The starting design is a 121-residue nanobody that sits against a helical patch and nearby loops of its target, a response regulator transcription factor from an unclassified Roseateles. Every structure and binding effect here is computed, so treat each as a plausible guess rather than a measurement.

The target, possibly one domain of the full protein: MTHGASPFTAREGDILDAIAHGLSCREIGAALGISESTVRKHRSNMLAKVGAHNAAGLVVVARLRGWLRQPQGPPGRSSALRA

The starting binder: QVQLVESGGGLVQPGGSLRLSCAASGIDISTAFVGWYRQAPGKQRELVARSSPEGGTNYADSVKGRFTISRDNDKSTVYLQMNSLKPEDTAVYYCNILKYDPVRGLWIDSWGQGTQVTVSS

Here is the predicted structure of the unmutated complex.
């Protein structure tokens, strides 16, 4: 079940998932069919919405709040190993 | 559905070369990011190389000039040429395909099972 409603629009959610995969703003723009500068603008707005200072902090907050929907690693080699 | 099968790993001496292959089925890679990641024991998985659908490439600093990612979209295959191998390149190497599905509004994020590369004298 999801924790609390995400503060992000649908497009911001797409960008968040891509940032969590480690894509650059240029790569995200190419994948989503929008300019790199548009991606940077969205990222800036997303950082401001949650008070994060950079993409790494944004991803940490998103993981803690349950706003990421996609697995971030290989099948059968879960990120929860060694837990 | 989507299946990725890596091959070409093995044991090699320092300074040697290996070529990894990743055969993809169930997905059109021509519009996808394709990449290689690696994970050594006790370390976090790291990006080694990624090829964008538009032709750009991105390499980890530690492999630049030694490793080359390539793809053959018609054969649905991704390659990693690894030259001048060092002991620190020892890891399990994973093929990854990442593709945005605009109809579903989600990322398809597929991984292979990995192939071991060991660089040791």
């Amino acid at each position: 079940m999801t924790h609390g409603a995400s503060p992000f629009t649908a497009r911001e959610g797409d960008i968040l998932d891509a940032i969590a995969h480690g894509l650059s703003c240029r790569e995200i723009g190419a994948a989503l069919g929008i300019s790199e500068s548009t991606v940077r603008k969205h990222r800036s707005n997303m950082l401001a919405k949650v008070g994060a200072h950079n993409a790494a902090g944004l991803v940490v907050v998103a993981r803690l709040r349950g706003w990421l929907r996609q697995p971030q690693g290989p099948p059968g080699r879960s990120s929860a190993l060694r837990a | 559905q989507v299946q990725l099968v890596e091959s070409g790993g093995g044991l090699v001496q320092p300074g040697g070369s290996l070529r990894l292959s990743c055969a993809a089925s169930g997905i059109d890679i021509s519009t996808a990011f394709v990449g290689w990641y690696r994970q050594a024991p006790g370390k976090q998985r790291e990006l080694v190389a990624r090829s964008s659908p538009e032709g750009g490439t991105n390499y980890a600093d530690s492999v630049k000039g030694r490793f080359t990612i390539s793809r053959d979209n018609d054969k649905s295959t991704v390659y990693l040429q690894m030259n001048s191998l060092k002991p620190e390149d020892t890891a399990v190497y994973y093929c990854n395909i990442l593709k945005y599905d605009p109809v579903r509004g989600l990322w398809i994020d597929s991984w292979g099972q990995g192939t071991q590369v060991t660089v040791s004298s």

Numbering runs sequentially along each chain, not by an antibody scheme. In CDR3, the binder's Leu98, Tyr100, Trp107 and Asp109 cover a surface that includes target Asp14, Ala18, His21, Leu23 and Leu32. Phe33 in CDR1 and Arg50 in CDR2 also reach target Leu23, while framework residues rest against target Pro74.

The first change is p.Trp107Asn. The tryptophan hydrogen-bonds to the backbone of target Asp14 and lies across Asp17, Ala18, Leu23 and Ala31. Put simply, the change is predicted to make this binder stick less tightly. Asn107 finds no lasting contact and the pose shifts, with binder Tyr100 moving onto the vacated surface and losing its hydrogen bond to target Asp14. Asparagine is probably too small and polar for this patch.

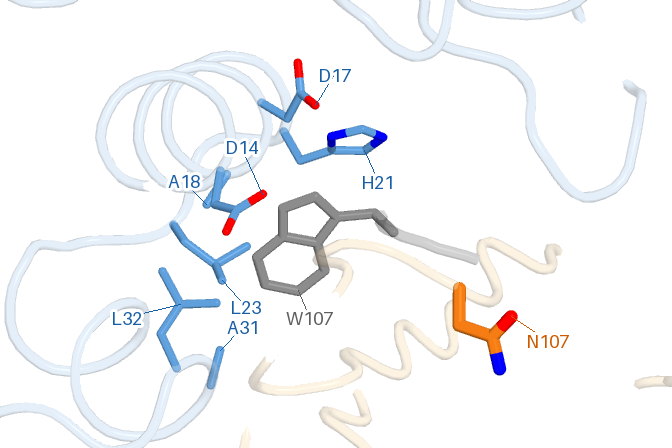
The change p.Trp107Asn, with the old side chain gray, the new one orange, and target residues including Asp14, Ala18 and Leu23 blue. In every panel, a dashed line is a polar contact in that particular model; a bond that most other predictions lack is treated as absent in the text.

Let's talk about p.Arg50Lys + p.Asn58Tyr. Arg50 hydrogen-bonds to the backbone of target His21 and touches Leu23, while Asn58 has no stable contact. The pair hurts predicted binding. Lys50 forms a salt bridge with target Glu27, Tyr58 stays unengaged, and the pose shifts. The bridge may not make up for arginine's lost contacts, though either change could be responsible.

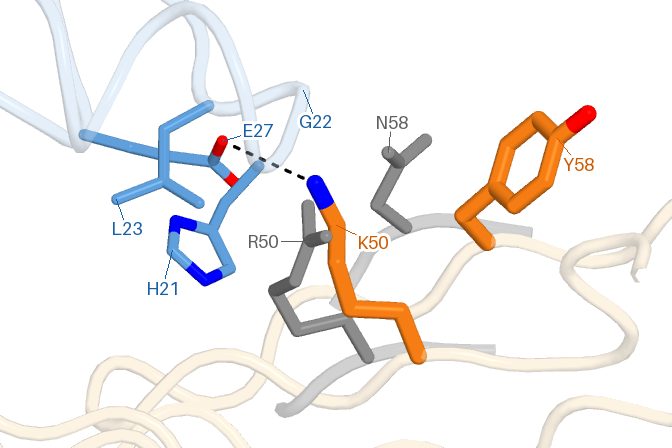
The changes p.Arg50Lys + p.Asn58Tyr, with target His21, Gly22, Leu23 and Glu27.

In p.Phe33Gly + p.Trp107His, Trp107 changes along with the ring that lies on target Leu23, Glu27 and Ala31. This binder is expected to bind less avidly than the parent, the best design so far. It adopts a different pose, where Gly33 only grazes target Leu64 and His107 holds nothing steadily. Losing so much nonpolar surface likely undermines the original placement.

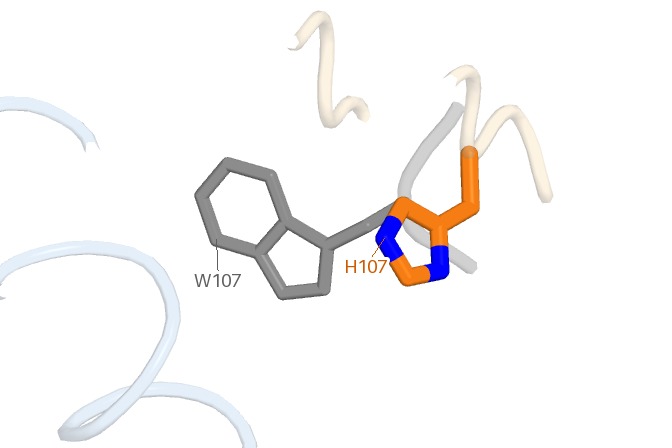
The change p.Trp107His, with the parent laid onto this design's pose.

The design p.Leu106Val + p.Asp109Thr alters a leucine that brushes target Gln70 and an aspartate that hydrogen-bonds to target His21. Put simply, it is expected to stick about as before, and the parent stays. Val106 still brushes Gln70, while Thr109 only skims His21, suggesting that this hydrogen bond is dispensable here.

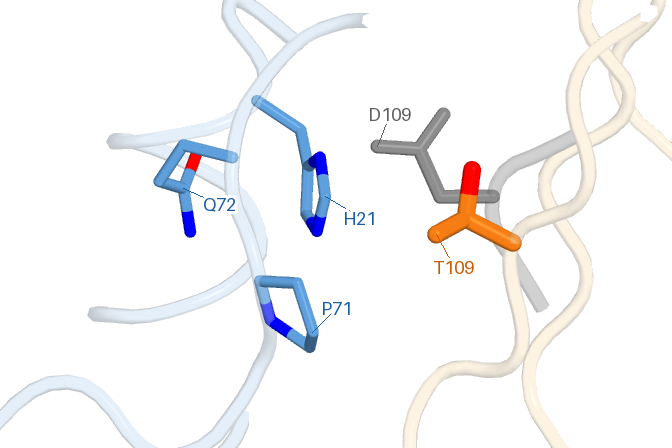
The change p.Asp109Thr, with target His21, Pro71 and Gln72.

Let's talk about p.Glu54Asn + p.Leu98Phe + p.Gly105Ala. Leu98 rests on target His21 and Leu23, while Glu54 and Gly105 graze target Ala30 and Asp14, respectively. The combination helps predicted binding and becomes the parent. Phe98 keeps leucine's partners and adds target Ala18, and binder Asn96 gains a hydrogen bond to His21, although Arg50 and Asp109 lose some packing. Asn54 and Ala105 make little or no contact. The aromatic ring plausibly fills the patch better, but its contribution is not isolated.

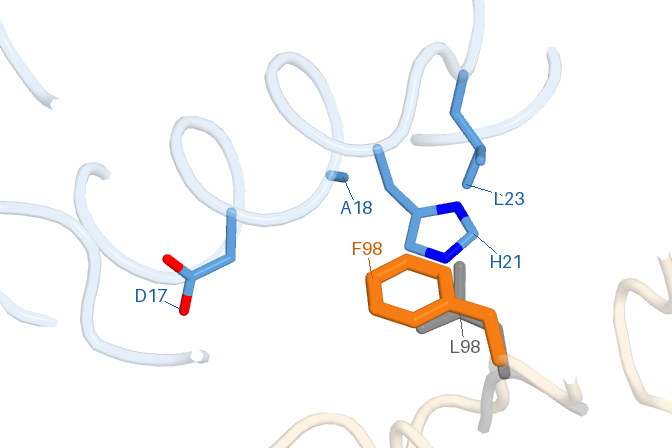
The change p.Leu98Phe, with target Asp17, Ala18, His21 and Leu23.

Next, p.Phe98Asp replaces that ring over target Ala18, His21 and Leu23. The resulting binder is predicted to bind far less avidly than its new parent. No reliable pose emerges, so there are no new contacts to read. A short, charged side chain probably loses the packing and is costly to bury on this largely nonpolar surface.

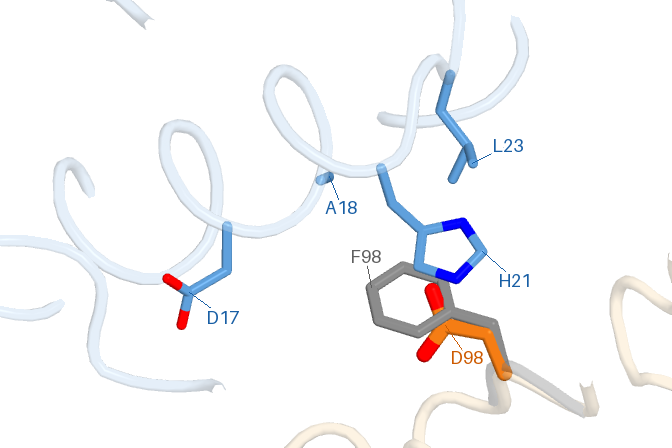
The change p.Phe98Asp laid onto the parent's pose, with target Asp17, Ala18, His21 and Leu23.

The design p.Arg50Tyr + p.Phe98Met changes the same ring plus Arg50, which now hydrogen-bonds to the backbone of target Gly22. Put simply, it is predicted to stick much less tightly, and its placement is uncertain. Flexible methionine may be a poor substitute for a flat ring, and tyrosine may miss arginine's backbone bond.

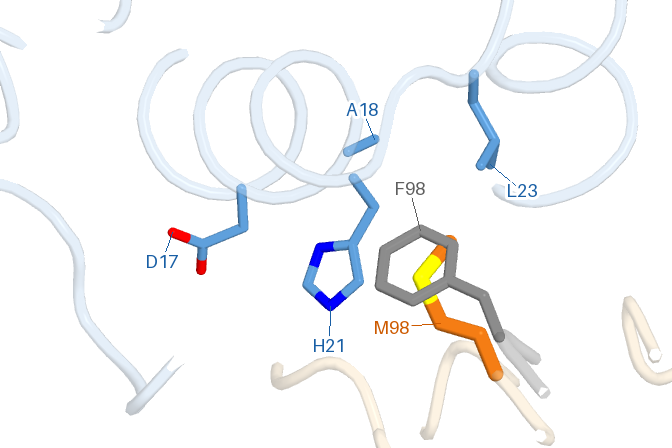
The change p.Phe98Met, with target Asp17, Ala18, His21 and Leu23.

Let's talk about p.Arg50Lys + p.Asn96Tyr + p.Tyr100Val. The original residues hydrogen-bond to target Gly22, His21 and Asp14, respectively, and Tyr100 also leans on Leu32. Predicted binding suffers badly, with no trustworthy pose. Disturbing polar contacts across the whole site at once is a likely cause.

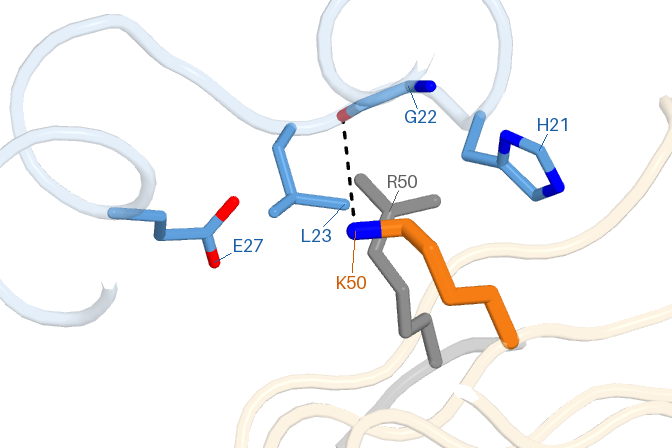
The change p.Arg50Lys, with target His21, Gly22, Leu23 and Glu27.

With p.Arg50Gly + p.Ser52Lys, the changes fall on CDR2 residues that hydrogen-bond to the target's Gly22 backbone and to Glu27. As modelled, this binder should bind less avidly than the parent. Lys52 lies against Glu27 and forms a salt bridge, but Gly50 keeps no regular hold on the target. Again, a new charge pair seems not to repay the loss of arginine.

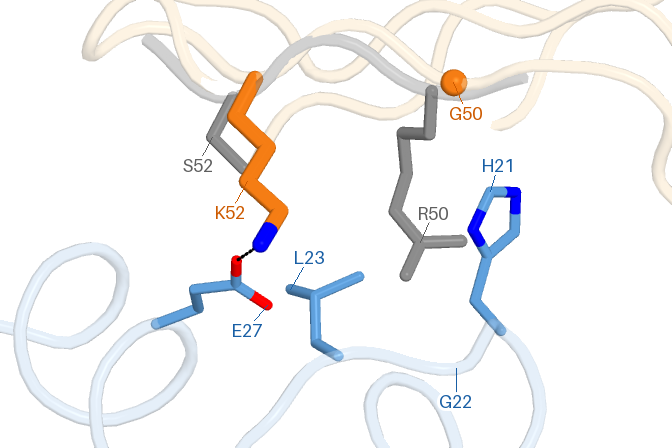
The changes p.Arg50Gly + p.Ser52Lys, with target His21, Gly22, Leu23 and Glu27.

The design p.Phe98Asn + p.Trp107Leu changes both rings that share target Ala18 and Leu23. In this parent, Trp107 also hydrogen-bonds to target Asp14 and, through its backbone, Gln70. Put simply, the binder is expected to stick far less tightly. It cannot be placed with confidence, perhaps because the smaller side chains leave the central patch uncovered.

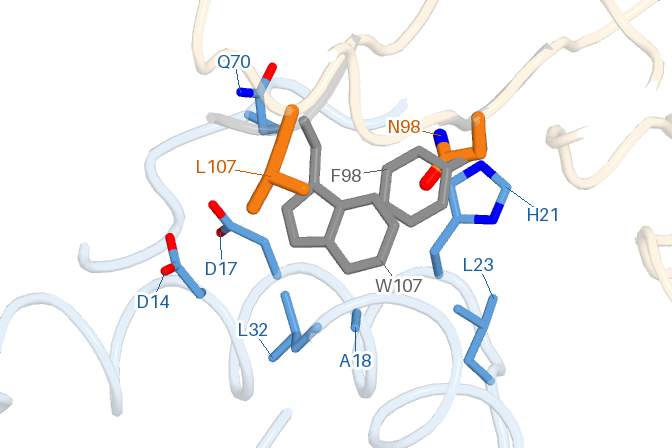
The changes p.Phe98Asn + p.Trp107Leu laid onto the parent's pose, with target residues including Ala18, His21 and Leu23.

Let's talk about p.Phe33Gln + p.Phe98Asn + p.Ser110Thr. Both phenylalanines touch target Leu23, whereas Ser110 has no regular partner. The set greatly hurts predicted binding and leaves the pose unresolved. Polar amides are probably poor replacements for rings around an oily leucine.

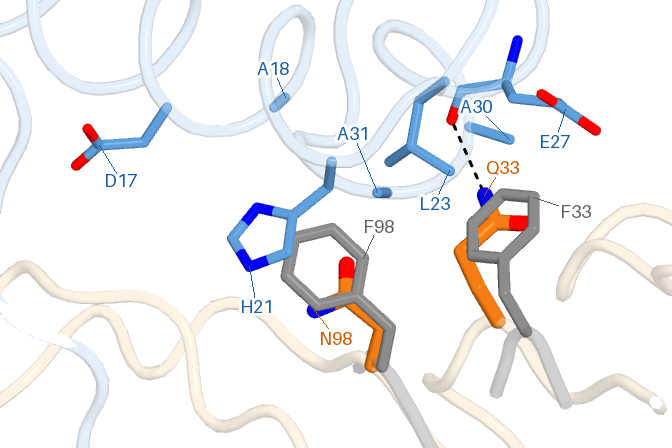
The changes p.Phe33Gln + p.Phe98Asn, with target residues including His21, Leu23, Glu27 and Ala31.

In p.Ser52Lys + p.Asn54Glu + p.Trp107His, the unengaged position 54 returns to glutamate, alongside changes to the serine bonded to target Glu27 and the tryptophan over Ala18, Leu23 and Ala31. This binder is expected to bind far less avidly than the parent. No dependable pose appears. Histidine may be too small to do tryptophan's job, consistent with the other replacements there, but the CDR2 changes could contribute.

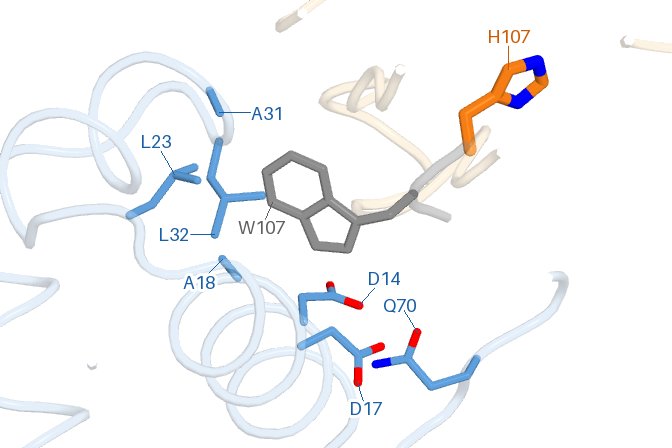
The change p.Trp107His, with target residues including Asp14, Ala18, Leu23 and Gln70.

The design p.Asn96Gly + p.Phe98Val + p.Tyr100Asp alters the CDR3 stretch that meets target Asp14, Ala18, His21, Leu23 and Leu32. Put simply, it is predicted to stick much less tightly, with no convincing pose. The shorter side chains likely give up packing and hydrogen bonds, and Asp100 could repel target Asp14.

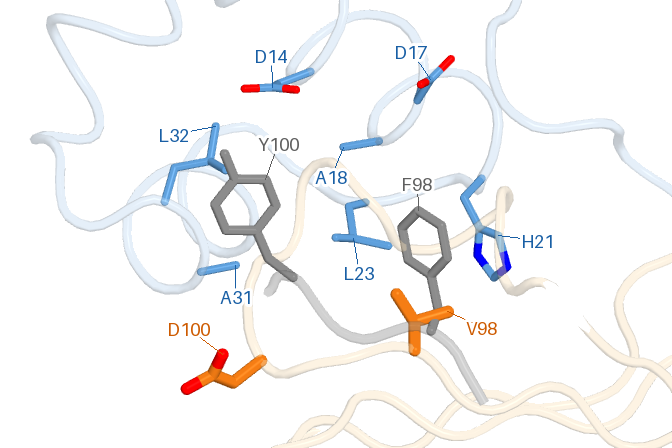
The changes p.Phe98Val + p.Tyr100Asp laid onto the parent's pose, with target residues including Asp14, His21 and Leu32.

Let's talk about p.Ser52Phe + p.Tyr100Phe + p.Asp109Thr. Ser52 and Tyr100 hydrogen-bond to target Glu27 and Asp14, while Asp109 now only skims His21 and the loop around Pro71. Predicted binding falls sharply. Phe52 rests on Glu27 and Phe100 on Asp14 and Leu32, without those hydrogen bonds, and Thr109 grazes target Gly73. The pose shifts, costing Asn96 its bond to target His21 and Phe98 its contact with Ala18. Covering acidic groups without offering a hydroxyl may be the problem.

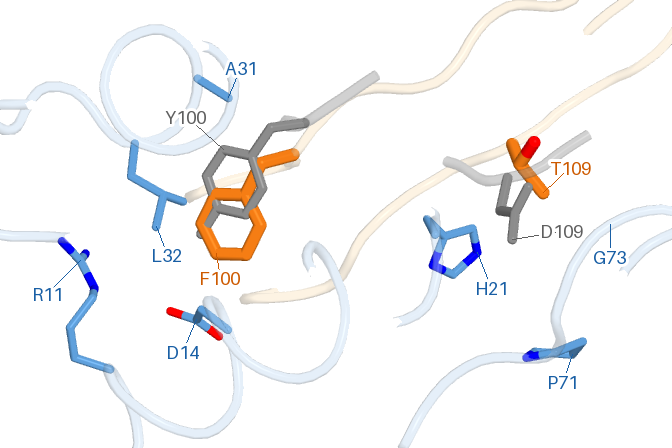
The changes p.Tyr100Phe + p.Asp109Thr, with target residues including Asp14, His21, Leu32 and Gly73.

On its own, p.Ser52Gly changes the serine that hydrogen-bonds to target Glu27. This binder is predicted to bind about as avidly as the parent, which is retained. Gly52 makes no lasting contact, while binder Arg50 regains its touch on target Leu23. The serine's bond appears optional, so its loss alone is unlikely to explain the earlier results involving this position.

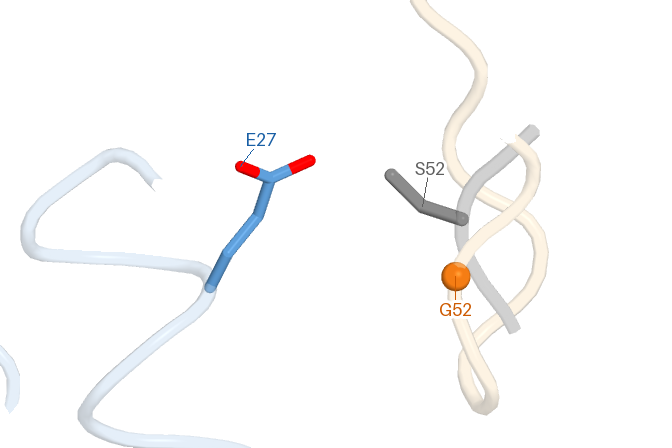
The change p.Ser52Gly, with target Glu27.

The design p.Phe98His + p.Asp109Ala changes the ring over target Ala18, His21 and Leu23, along with the aspartate that brushes target His21 and the loop from Gln70 to Gln72. Put simply, the pair is predicted to make this binder stick far less tightly. The pose is too uncertain to assign contacts. Histidine keeps a flat ring but is smaller and more polar than phenylalanine, so a ring alone may not suffice here, though the alanine could also play a part.

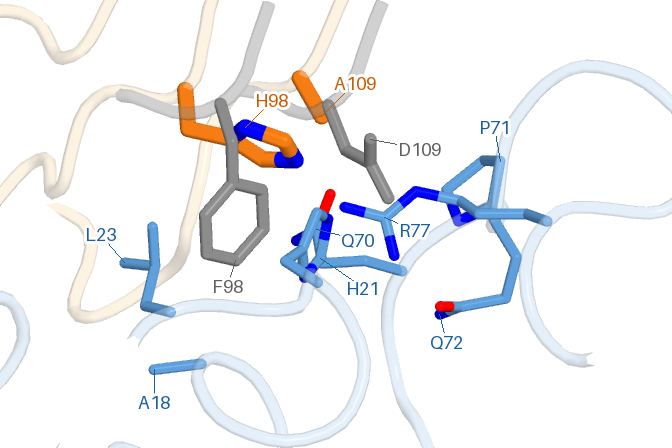
The changes p.Phe98His + p.Asp109Ala, with target residues including Ala18, His21, Leu23 and Gln70.

Let's talk about p.Val34Gly + p.Val103Asp, which replaces valines in CDR1 and CDR3, neither in steady contact with the target. The pair helps predicted binding, and both changes are carried forward. The new residues also stay out of the interface, so contacts do not explain the gain.

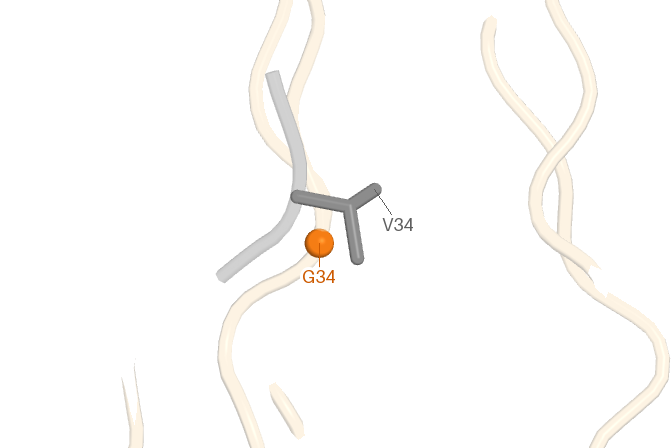
The change p.Val34Gly, with no target residue near enough to draw.

The change p.Phe33Ile replaces the ring resting on target Leu23, Glu27 and Ala31. This binder is expected to bind more avidly than the parent, and the change is kept. Ile33 touches the same residues, while binder Arg50 settles against target Glu27 and binder Pro53 and Asn54 reach target Ala30. Trp107 gives up its contact with target Leu23. A smaller side chain that is still hydrophobic may preserve the packing while letting CDR2 move closer.

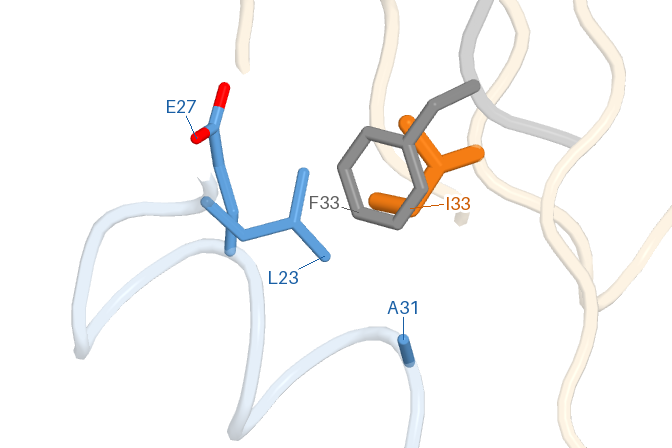
The change p.Phe33Ile, with target Leu23, Glu27 and Ala31.

That design is the best overall. It differs from the start by p.Phe33Ile + p.Val34Gly + p.Glu54Asn + p.Leu98Phe + p.Val103Asp + p.Gly105Ala, and it is predicted to bind far better, with a confidently modelled interface.

The final binder: QVQLVESGGGLVQPGGSLRLSCAASGIDISTAIGGWYRQAPGKQRELVARSSPNGGTNYADSVKGRFTISRDNDKSTVYLQMNSLKPEDTAVYYCNIFKYDPDRALWIDSWGQGTQVTVSS

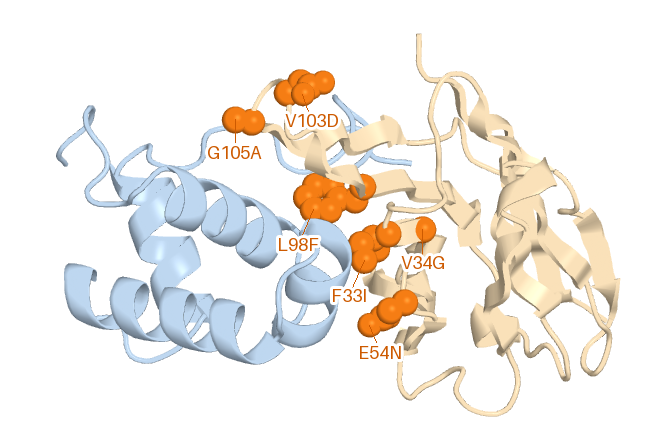
The whole final complex, with the target pale blue, the binder pale orange, and the side chains that differ from the start as orange spheres.

For this target, the predictions favor a binder that covers the patch of target Ala18, Leu23, Ala31 and Leu32 with well-fitted hydrophobic side chains. On the binder, that means phenylalanine at 98, tryptophan at 107 and a nonpolar residue at 33, where isoleucine does better than phenylalanine. Around that core, they favor hydrogen-bonding partners: binder Tyr100 for target Asp14, binder Asn96 for target His21, and binder Arg50, which in the final design both holds the backbone of target Gly22 and forms a salt bridge with Glu27. These polar positions change only alongside others, so their separate contributions are less certain. The hydrogen bonds from binder Ser52 and Asp109 look dispensable.

The predictions argue against small or polar replacements at binder positions 33, 98 and 107, and especially against an acid at 98. They also suggest that a binder should avoid covering target Asp14 and Glu27 without a polar partner, or giving up Arg50 for a lysine salt bridge.